The target is PTS transporter subunit EIIB from Fusobacterium, possibly just one domain of it.

Target sequence: MKFFKNLFSKLNTEKNLDLDTVGDDMLLVIAKEYIEALGGKENIKNIYSCSTRLRVCLKENKIEKDKLIEKGAKKIIDLDDFNYQIVIGEKAIKLEENINRYLR

Starting binder, a 78-residue minibinder: SEEEKEEKLEKILVKAYKKLKKLDEKELKKEFKKVVKVLDSYSNKQMSRAFSRIRKKDKKLYNKVFIFFLDAYLKFLQ

Here is the predicted structure of the unmutated complex.
Amino acid sequence: MKFFKNLFSKLNTEKNLDLDTVGDDMLLVIAKEYIEALGGKENIKNIYSCSTRLRVCLKENKIEKDKLIEKGAKKIIDLDDFNYQIVIGEKAIKLEENINRYLR
Amino acid sequence: SEEEKEEKLEKILVKAYKKLKKLDEKELKKEFKKVVKVLDSYSNKQMSRAFSRIRKKDKKLYNKVFIFFLDAYLKFLQ
């Protein structure tokens, strides 16, 4: 399916992805990438947005921080081994909404 | 016209979603590949605009349709 191949090609070409400039379709793709970087759907105990950040609690310490940064995260803040804040910016609420659609 | 093609594509996406979501994995893989041949006859711009037409009418349906096809693509065609 060339449509999704094109979206992934664009996503993988951007070294410093700016989430503020991406459209709705791409944010759904990026949400999928975030779930995988957090260790998959089954590893996410809790996730919600607070201001410009995602707050996440993981079951196992399987966070791929470099992948989150590649996919538009500005910073990862370690609260402890299982609790993180992911600094996103203005799209944090929309990204959280998209992630939770996959988790349901 | 271009608008007619985008309306047709919008309808194809929604109808295919409703049919395919009911199928088991073996039947889904087979039928999804047939639908992909039809979808790939449209440009990426036409596909983006067709998804936008769904989103403007029904945001919840847009999310379901988009996520369904994305998941199928990753599972069967990646």

Every structure and outcome here reflects a computer's prediction of the interface, and none was measured in a lab.

## Mutant 1: L39Y and I67K

The starting design, our first baseline, receives L39Y and I67K, and predicted binding is sharply reduced. In the baseline, L39 on the binder's helix 2 touches the target's M1, while I67 on helix 4 lies against the target's L28, R101 and Y102. The mutant has no reliable pose to inspect. A lysine between greasy side chains and an arginine is plausibly unwelcome, but the bulkier tyrosine could also be responsible.

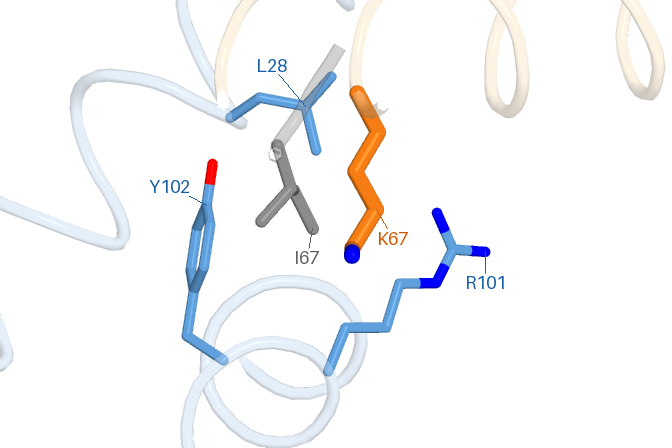
I67K near the target's L28, R101 and Y102, with the old side chain in gray, the new one in orange and target residues in blue. These views use one predicted model apiece and draw its polar contacts as dashes; some don't hold up in repeat predictions, and the text doesn't count them.

## Mutant 2: N44D and K60E

With N44D and K60E, predicted binding is improved. On helix 3, the binder's N44 hydrogen-bonds to the backbone of the target's F3; aspartate bonds to N6 instead and still touches both. On helix 4, K60 has no stable partner, whereas glutamate forms a salt bridge with the target's R101. That charge pairing is an appealing explanation, though either change could contribute. Both carry forward into the new baseline.

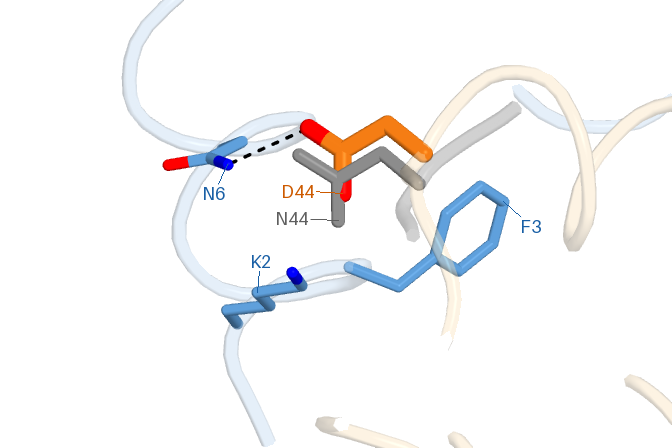
N44D beside the target's K2, F3 and N6.

## Mutant 3: D44W and M47F

Two aromatics enter helix 3 through D44W and M47F, and predicted binding is reduced. The tryptophan reaches the target's K10 but gives up the hydrogen bond to N6. The phenylalanine keeps methionine's contact with the target's F3 and adds M1. Meanwhile, the binder's D40 and Y42 lose backbone hydrogen bonds to the target's K2, so the extra bulk may be nudging the target's N-terminus out of place.

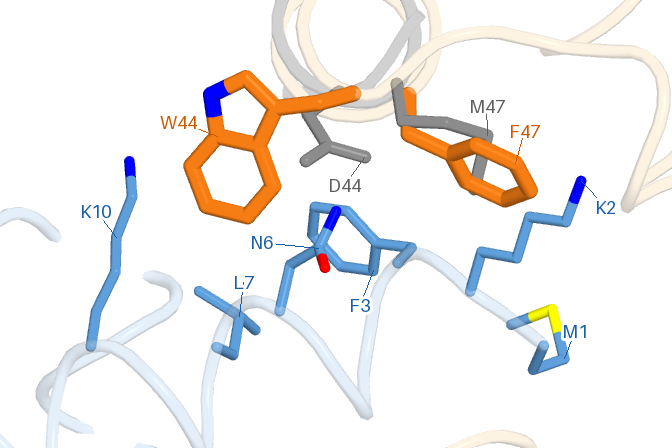
D44W and M47F among the target's M1, K2, F3, N6, L7 and K10.

## Mutant 4: V36A and A72L

Predicted binding is essentially unchanged by V36A and A72L. Alanine at position 36 on helix 2 still touches the target's M1, as valine does. Position 72 on helix 4 makes no lasting contact with either side chain. Neither site seems particular about size in this range, and the baseline stays.

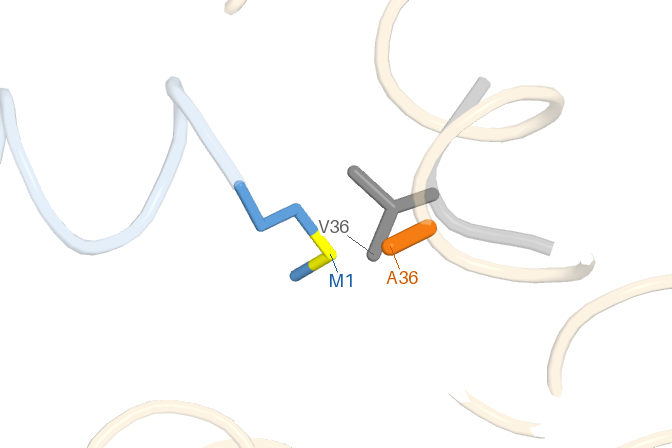
V36A next to the target's M1.

## Mutant 5: L70P and L74E

L70P and L74E replace two leucines on helix 4, and predicted binding is greatly reduced. In the baseline, L70 nestles against the target's F4, F8 and V29, and L74 meets F8 and K32. No trustworthy pose emerges for the mutant. Proline tends to break helices and glutamate would put a charge beside an aromatic ring, so either could do harm.

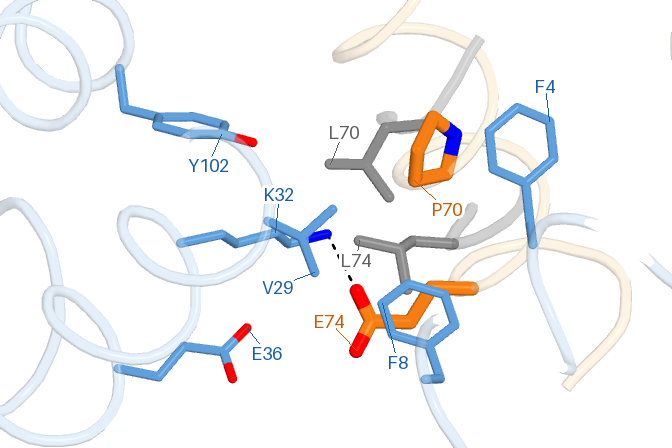
L70P and L74E with target residues including F4, F8, V29 and K32.

## Mutant 6: N63K and K64D

Next come N63K and K64D on helix 4, and predicted binding is improved. The binder's N63 simply rests against the target's R101; lysine keeps that contact, forms a salt bridge with E97 and hydrogen-bonds to N98. Position 64 goes from having no regular partner to salt-bridging the target's R101 and R104. The binder's E60 also draws closer to R101, adding a backbone hydrogen bond.

Each new charge faces its opposite, which probably explains the gain, although the credit cannot be divided. This mutant becomes the baseline.

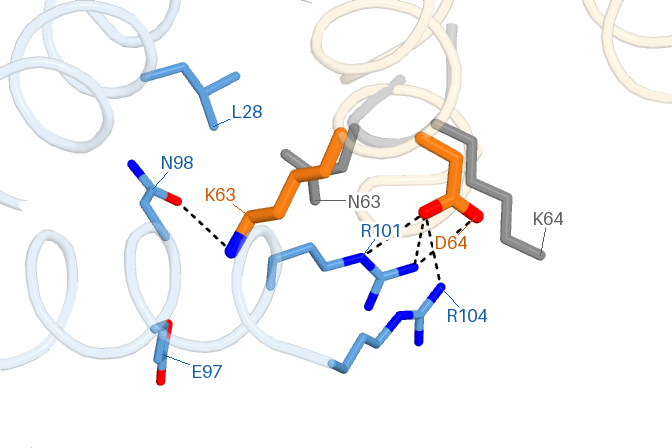
N63K and K64D near the target's E97, N98, R101 and R104.

## Mutant 7: R55Q and F69I

After R55Q and F69I, predicted binding is about the same. On helix 3, the salt bridge from R55 to the target's D24 becomes a hydrogen bond from glutamine. On helix 4, isoleucine preserves phenylalanine's contact with the target's F4 and also reaches M1. Each replacement appears to do enough of the old job, and the baseline is kept.

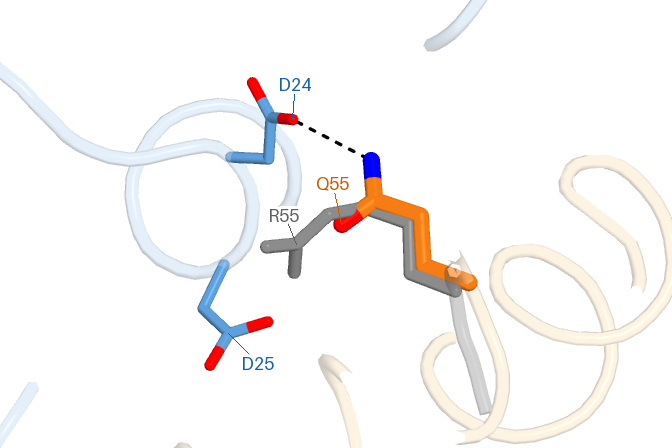
R55Q beside the target's D24 and D25.

## Mutant 8: M47R and F51S

Predicted binding is steeply reduced when helix 3 takes M47R and F51S. Both original side chains lie against the target's F3. Arginine still touches that ring, but serine leaves it and hydrogen-bonds to the target's D25. The binder's D44 also loses F3, and D40 and Y42 lose backbone hydrogen bonds to the target's K2. A new polar bond seems a poor trade for hydrophobic cover around F3.

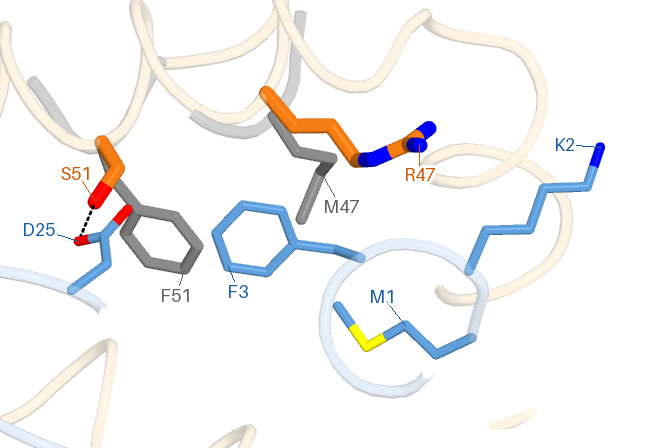
M47R and F51S with the target's M1, K2, F3 and D25.

## Mutant 9: D64E and Y73I

Helix 4 now gets D64E and Y73I, and predicted binding is reduced. Glutamate keeps the salt bridge to the target's R101 but misses R104, and the binder's E60 loosens its hold on R101. The binder's Y73 spans the target's M1, F4, K5 and F8, while isoleucine reaches only M1 and F4. Both sites lose partners, so the cost could come from either.

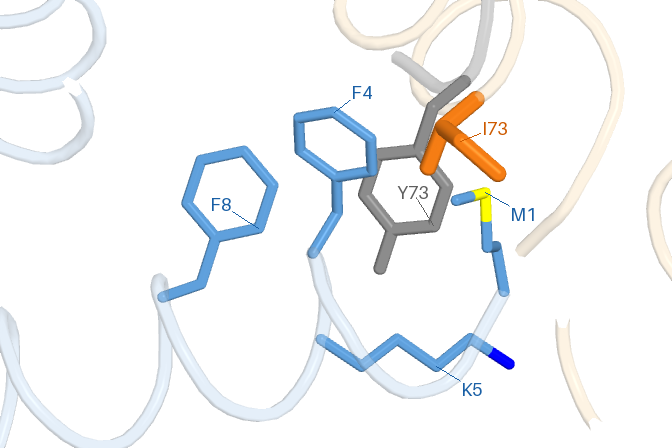
Y73I facing the target's M1, F4, K5 and F8.

## Mutant 10: M47R and F69R

Pairing M47R with F69R leaves predicted binding far below the baseline's. The original side chains contact the target's F3 and F4, respectively, and the mutant cannot be placed with confidence. Burying charges against those rings is likely costly. M47R has now appeared in two large drops, though never alone.

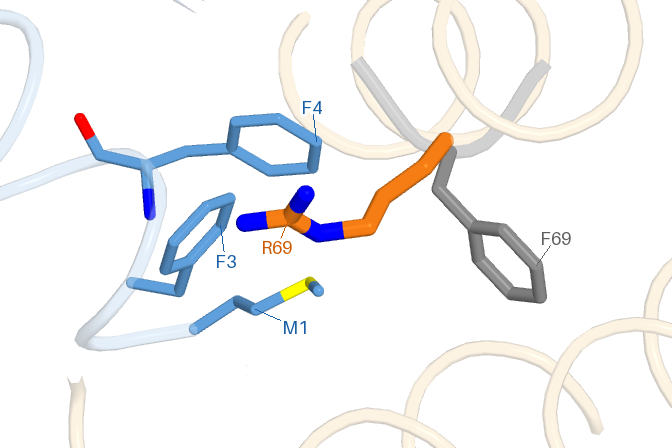
F69R, with the mutant laid onto the earlier design's pose, near the target's M1, F3 and F4.

## Mutant 11: R55Y and F66I

R55Y and F66I together give heavily reduced predicted binding. In the baseline, R55 pairs with the target's D24, and F66 on helix 4 sits among the target's F4, D25, L28 and V29. The mutant's pose is too uncertain to read. Since mutant 7 tolerates losing the charge at 55, suspicion falls on isoleucine failing to fill the ring's space, though tyrosine might also fit badly.

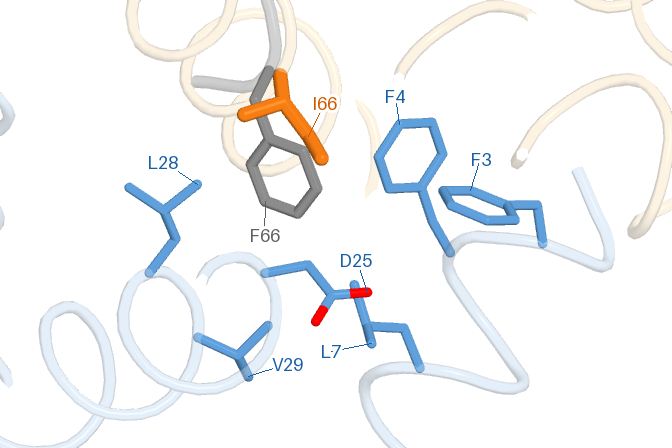
F66I amid target residues including F4, D25, L28 and V29.

## Mutant 12: Y62K and L70S

With Y62K and L70S on helix 4, predicted binding is reduced by a wide margin. The binder's Y62 lies against the target's D24 and L28 and hydrogen-bonds to both the side chain and backbone of D25. Lysine offers only a salt bridge to D25. Serine at 70 retains the target's F4 but lets go of F8, V29 and Y102. The lost packing at these sites probably outweighs the new charge pair.

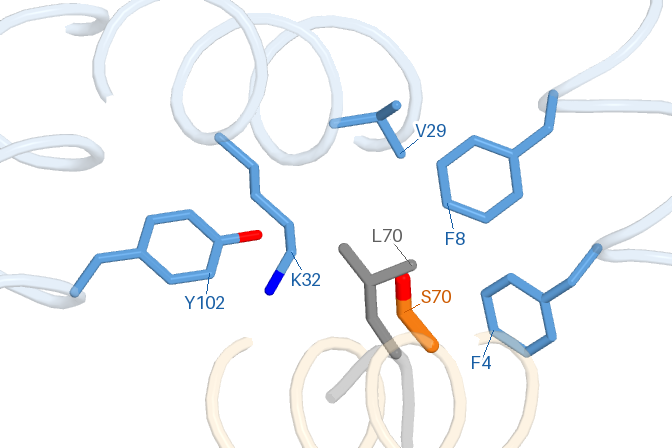
L70S near the target's F4, F8, V29, K32 and Y102.

## Mutant 13: L74A and L77Y

Toward the end of helix 4, L74A and L77Y leave predicted binding effectively unchanged. Alanine loses the target's F8 and only grazes K32, and tyrosine has little of leucine's contact with M1. The binder's L70 picks up the target's K32, perhaps compensating. These outer positions look dispensable, and the baseline holds.

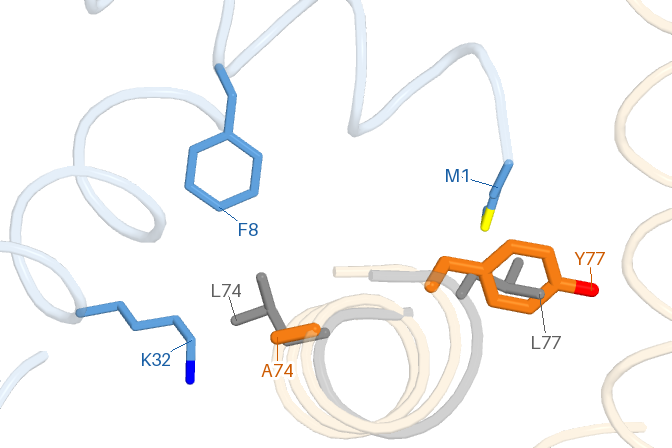
L74A and L77Y with the target's M1, F8 and K32.

## Mutant 14: Y42F and Y73W

The aromatic swaps Y42F and Y73W make no real difference to predicted binding. Position 42, in a binder loop, bonds to the target's K2 through its backbone, so it needs no hydroxyl for that. Tryptophan at 73 covers the target's M1, F4, K5 and F8 just as tyrosine does. Set beside the isoleucine of mutant 9, this hints that a broad ring suits the site. Neither change is carried forward.

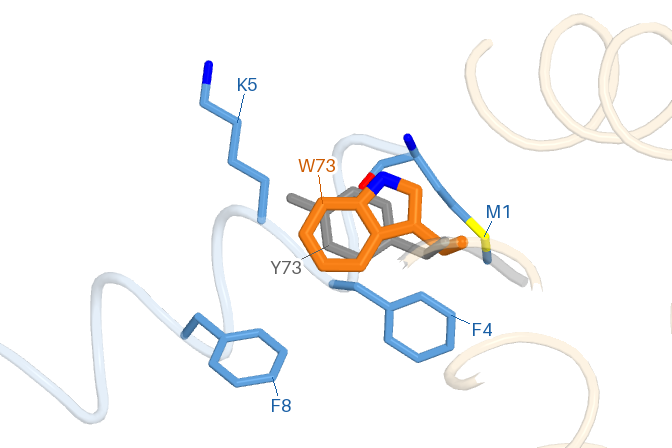
Y73W against the target's M1, F4, K5 and F8.

## Mutant 15: Y42H and L70T

Predicted binding is again about unchanged with Y42H and L70T, so the baseline remains. Histidine keeps the backbone hydrogen bond to the target's K2. Threonine loses the target's V29 but holds F4, F8 and Y102. Its extra methyl group may preserve packing that serine cannot, although mutant 12 also alters the binder's Y62, so the comparison is imperfect.

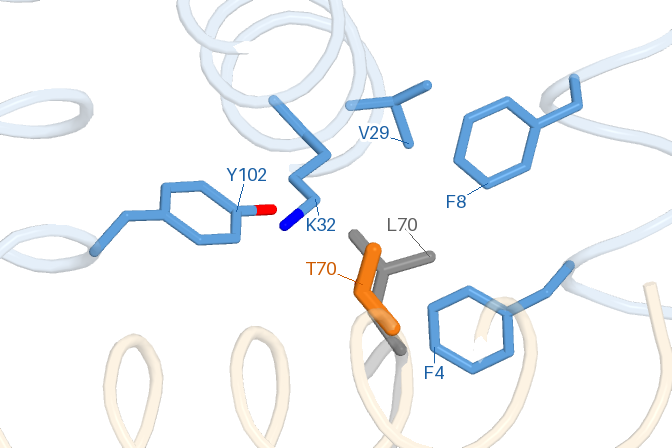
L70T near the target's F4, F8, V29, K32 and Y102.

## Mutant 16: D44N and F66H

D44N restores the starting residue while F66H introduces a polar ring, and predicted binding is reduced. Asparagine switches its hydrogen bond from the target's N6 back to the F3 backbone. Histidine bonds to the backbone of the target's D25 but loses V29. Farther away, the binder's E60, K63 and D64 lose bonds to the target's R101, N98 and R104, respectively. A poorer fit at 66 may shift helix 4, but the reversion could matter too.

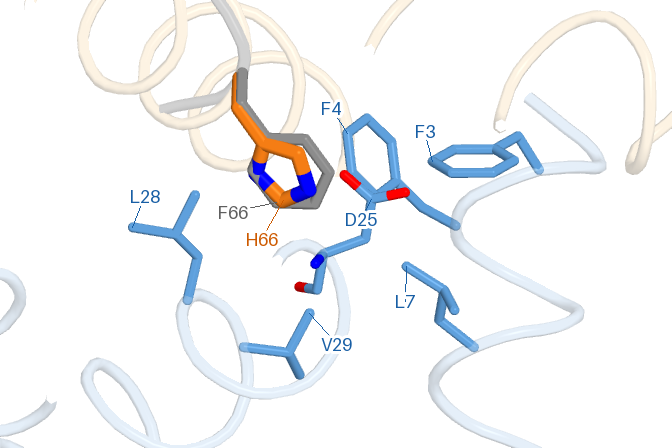
F66H among target residues including F4, D25, L28 and V29.

## The final design

The best design is mutant 6, which carries N44D, K60E, N63K and K64D. Its predicted binding is greatly improved over the start, and its interface is modelled with confidence.

Final sequence: SEEEKEEKLEKILVKAYKKLKKLDEKELKKEFKKVVKVLDSYSDKQMSRAFSRIRKKDKELYKDVFIFFLDAYLKFLQ

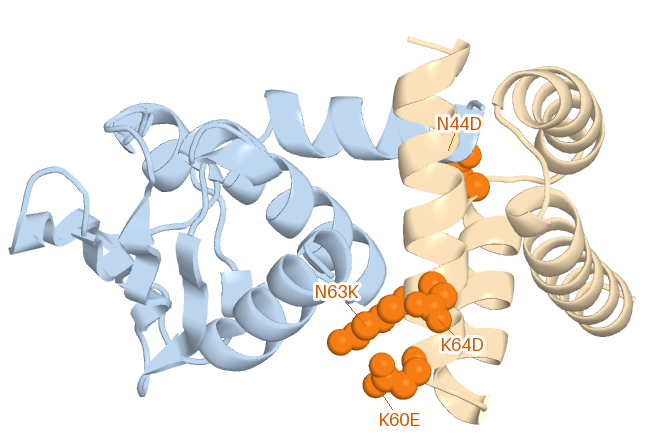
The whole final complex, with the target in pale blue, the binder in pale orange and the side chains that differ from the start as orange spheres.

## What this target wants

Because changes come in pairs, lessons about single positions are inferences. The predictions favor a hydrophobic center, with the binder's M47 and F51 covering the target's F3, and F66, I67, F69 and L70 meeting the surface formed by the target's F4, F8, L28, V29 and Y102. On the binder, they prefer phenylalanine at 66, tyrosine at 62 and a large aromatic at 73, while accepting isoleucine at 69 and threonine at 70.

Around that center, they favor matched charges: the binder's E60 and D64 facing the target's R101 and R104, and its K63 facing E97. They also favor the binder's D44 beside the target's N6, and intact backbone hydrogen bonds from positions 40 and 42 to the target's K2. Binder positions 36, 72, 74 and 77, and the side chain at 42, appear to have some freedom.

The predictions disfavor charges or serine in the hydrophobic center, proline within helix 4, and added bulk at binder positions 44 and 47.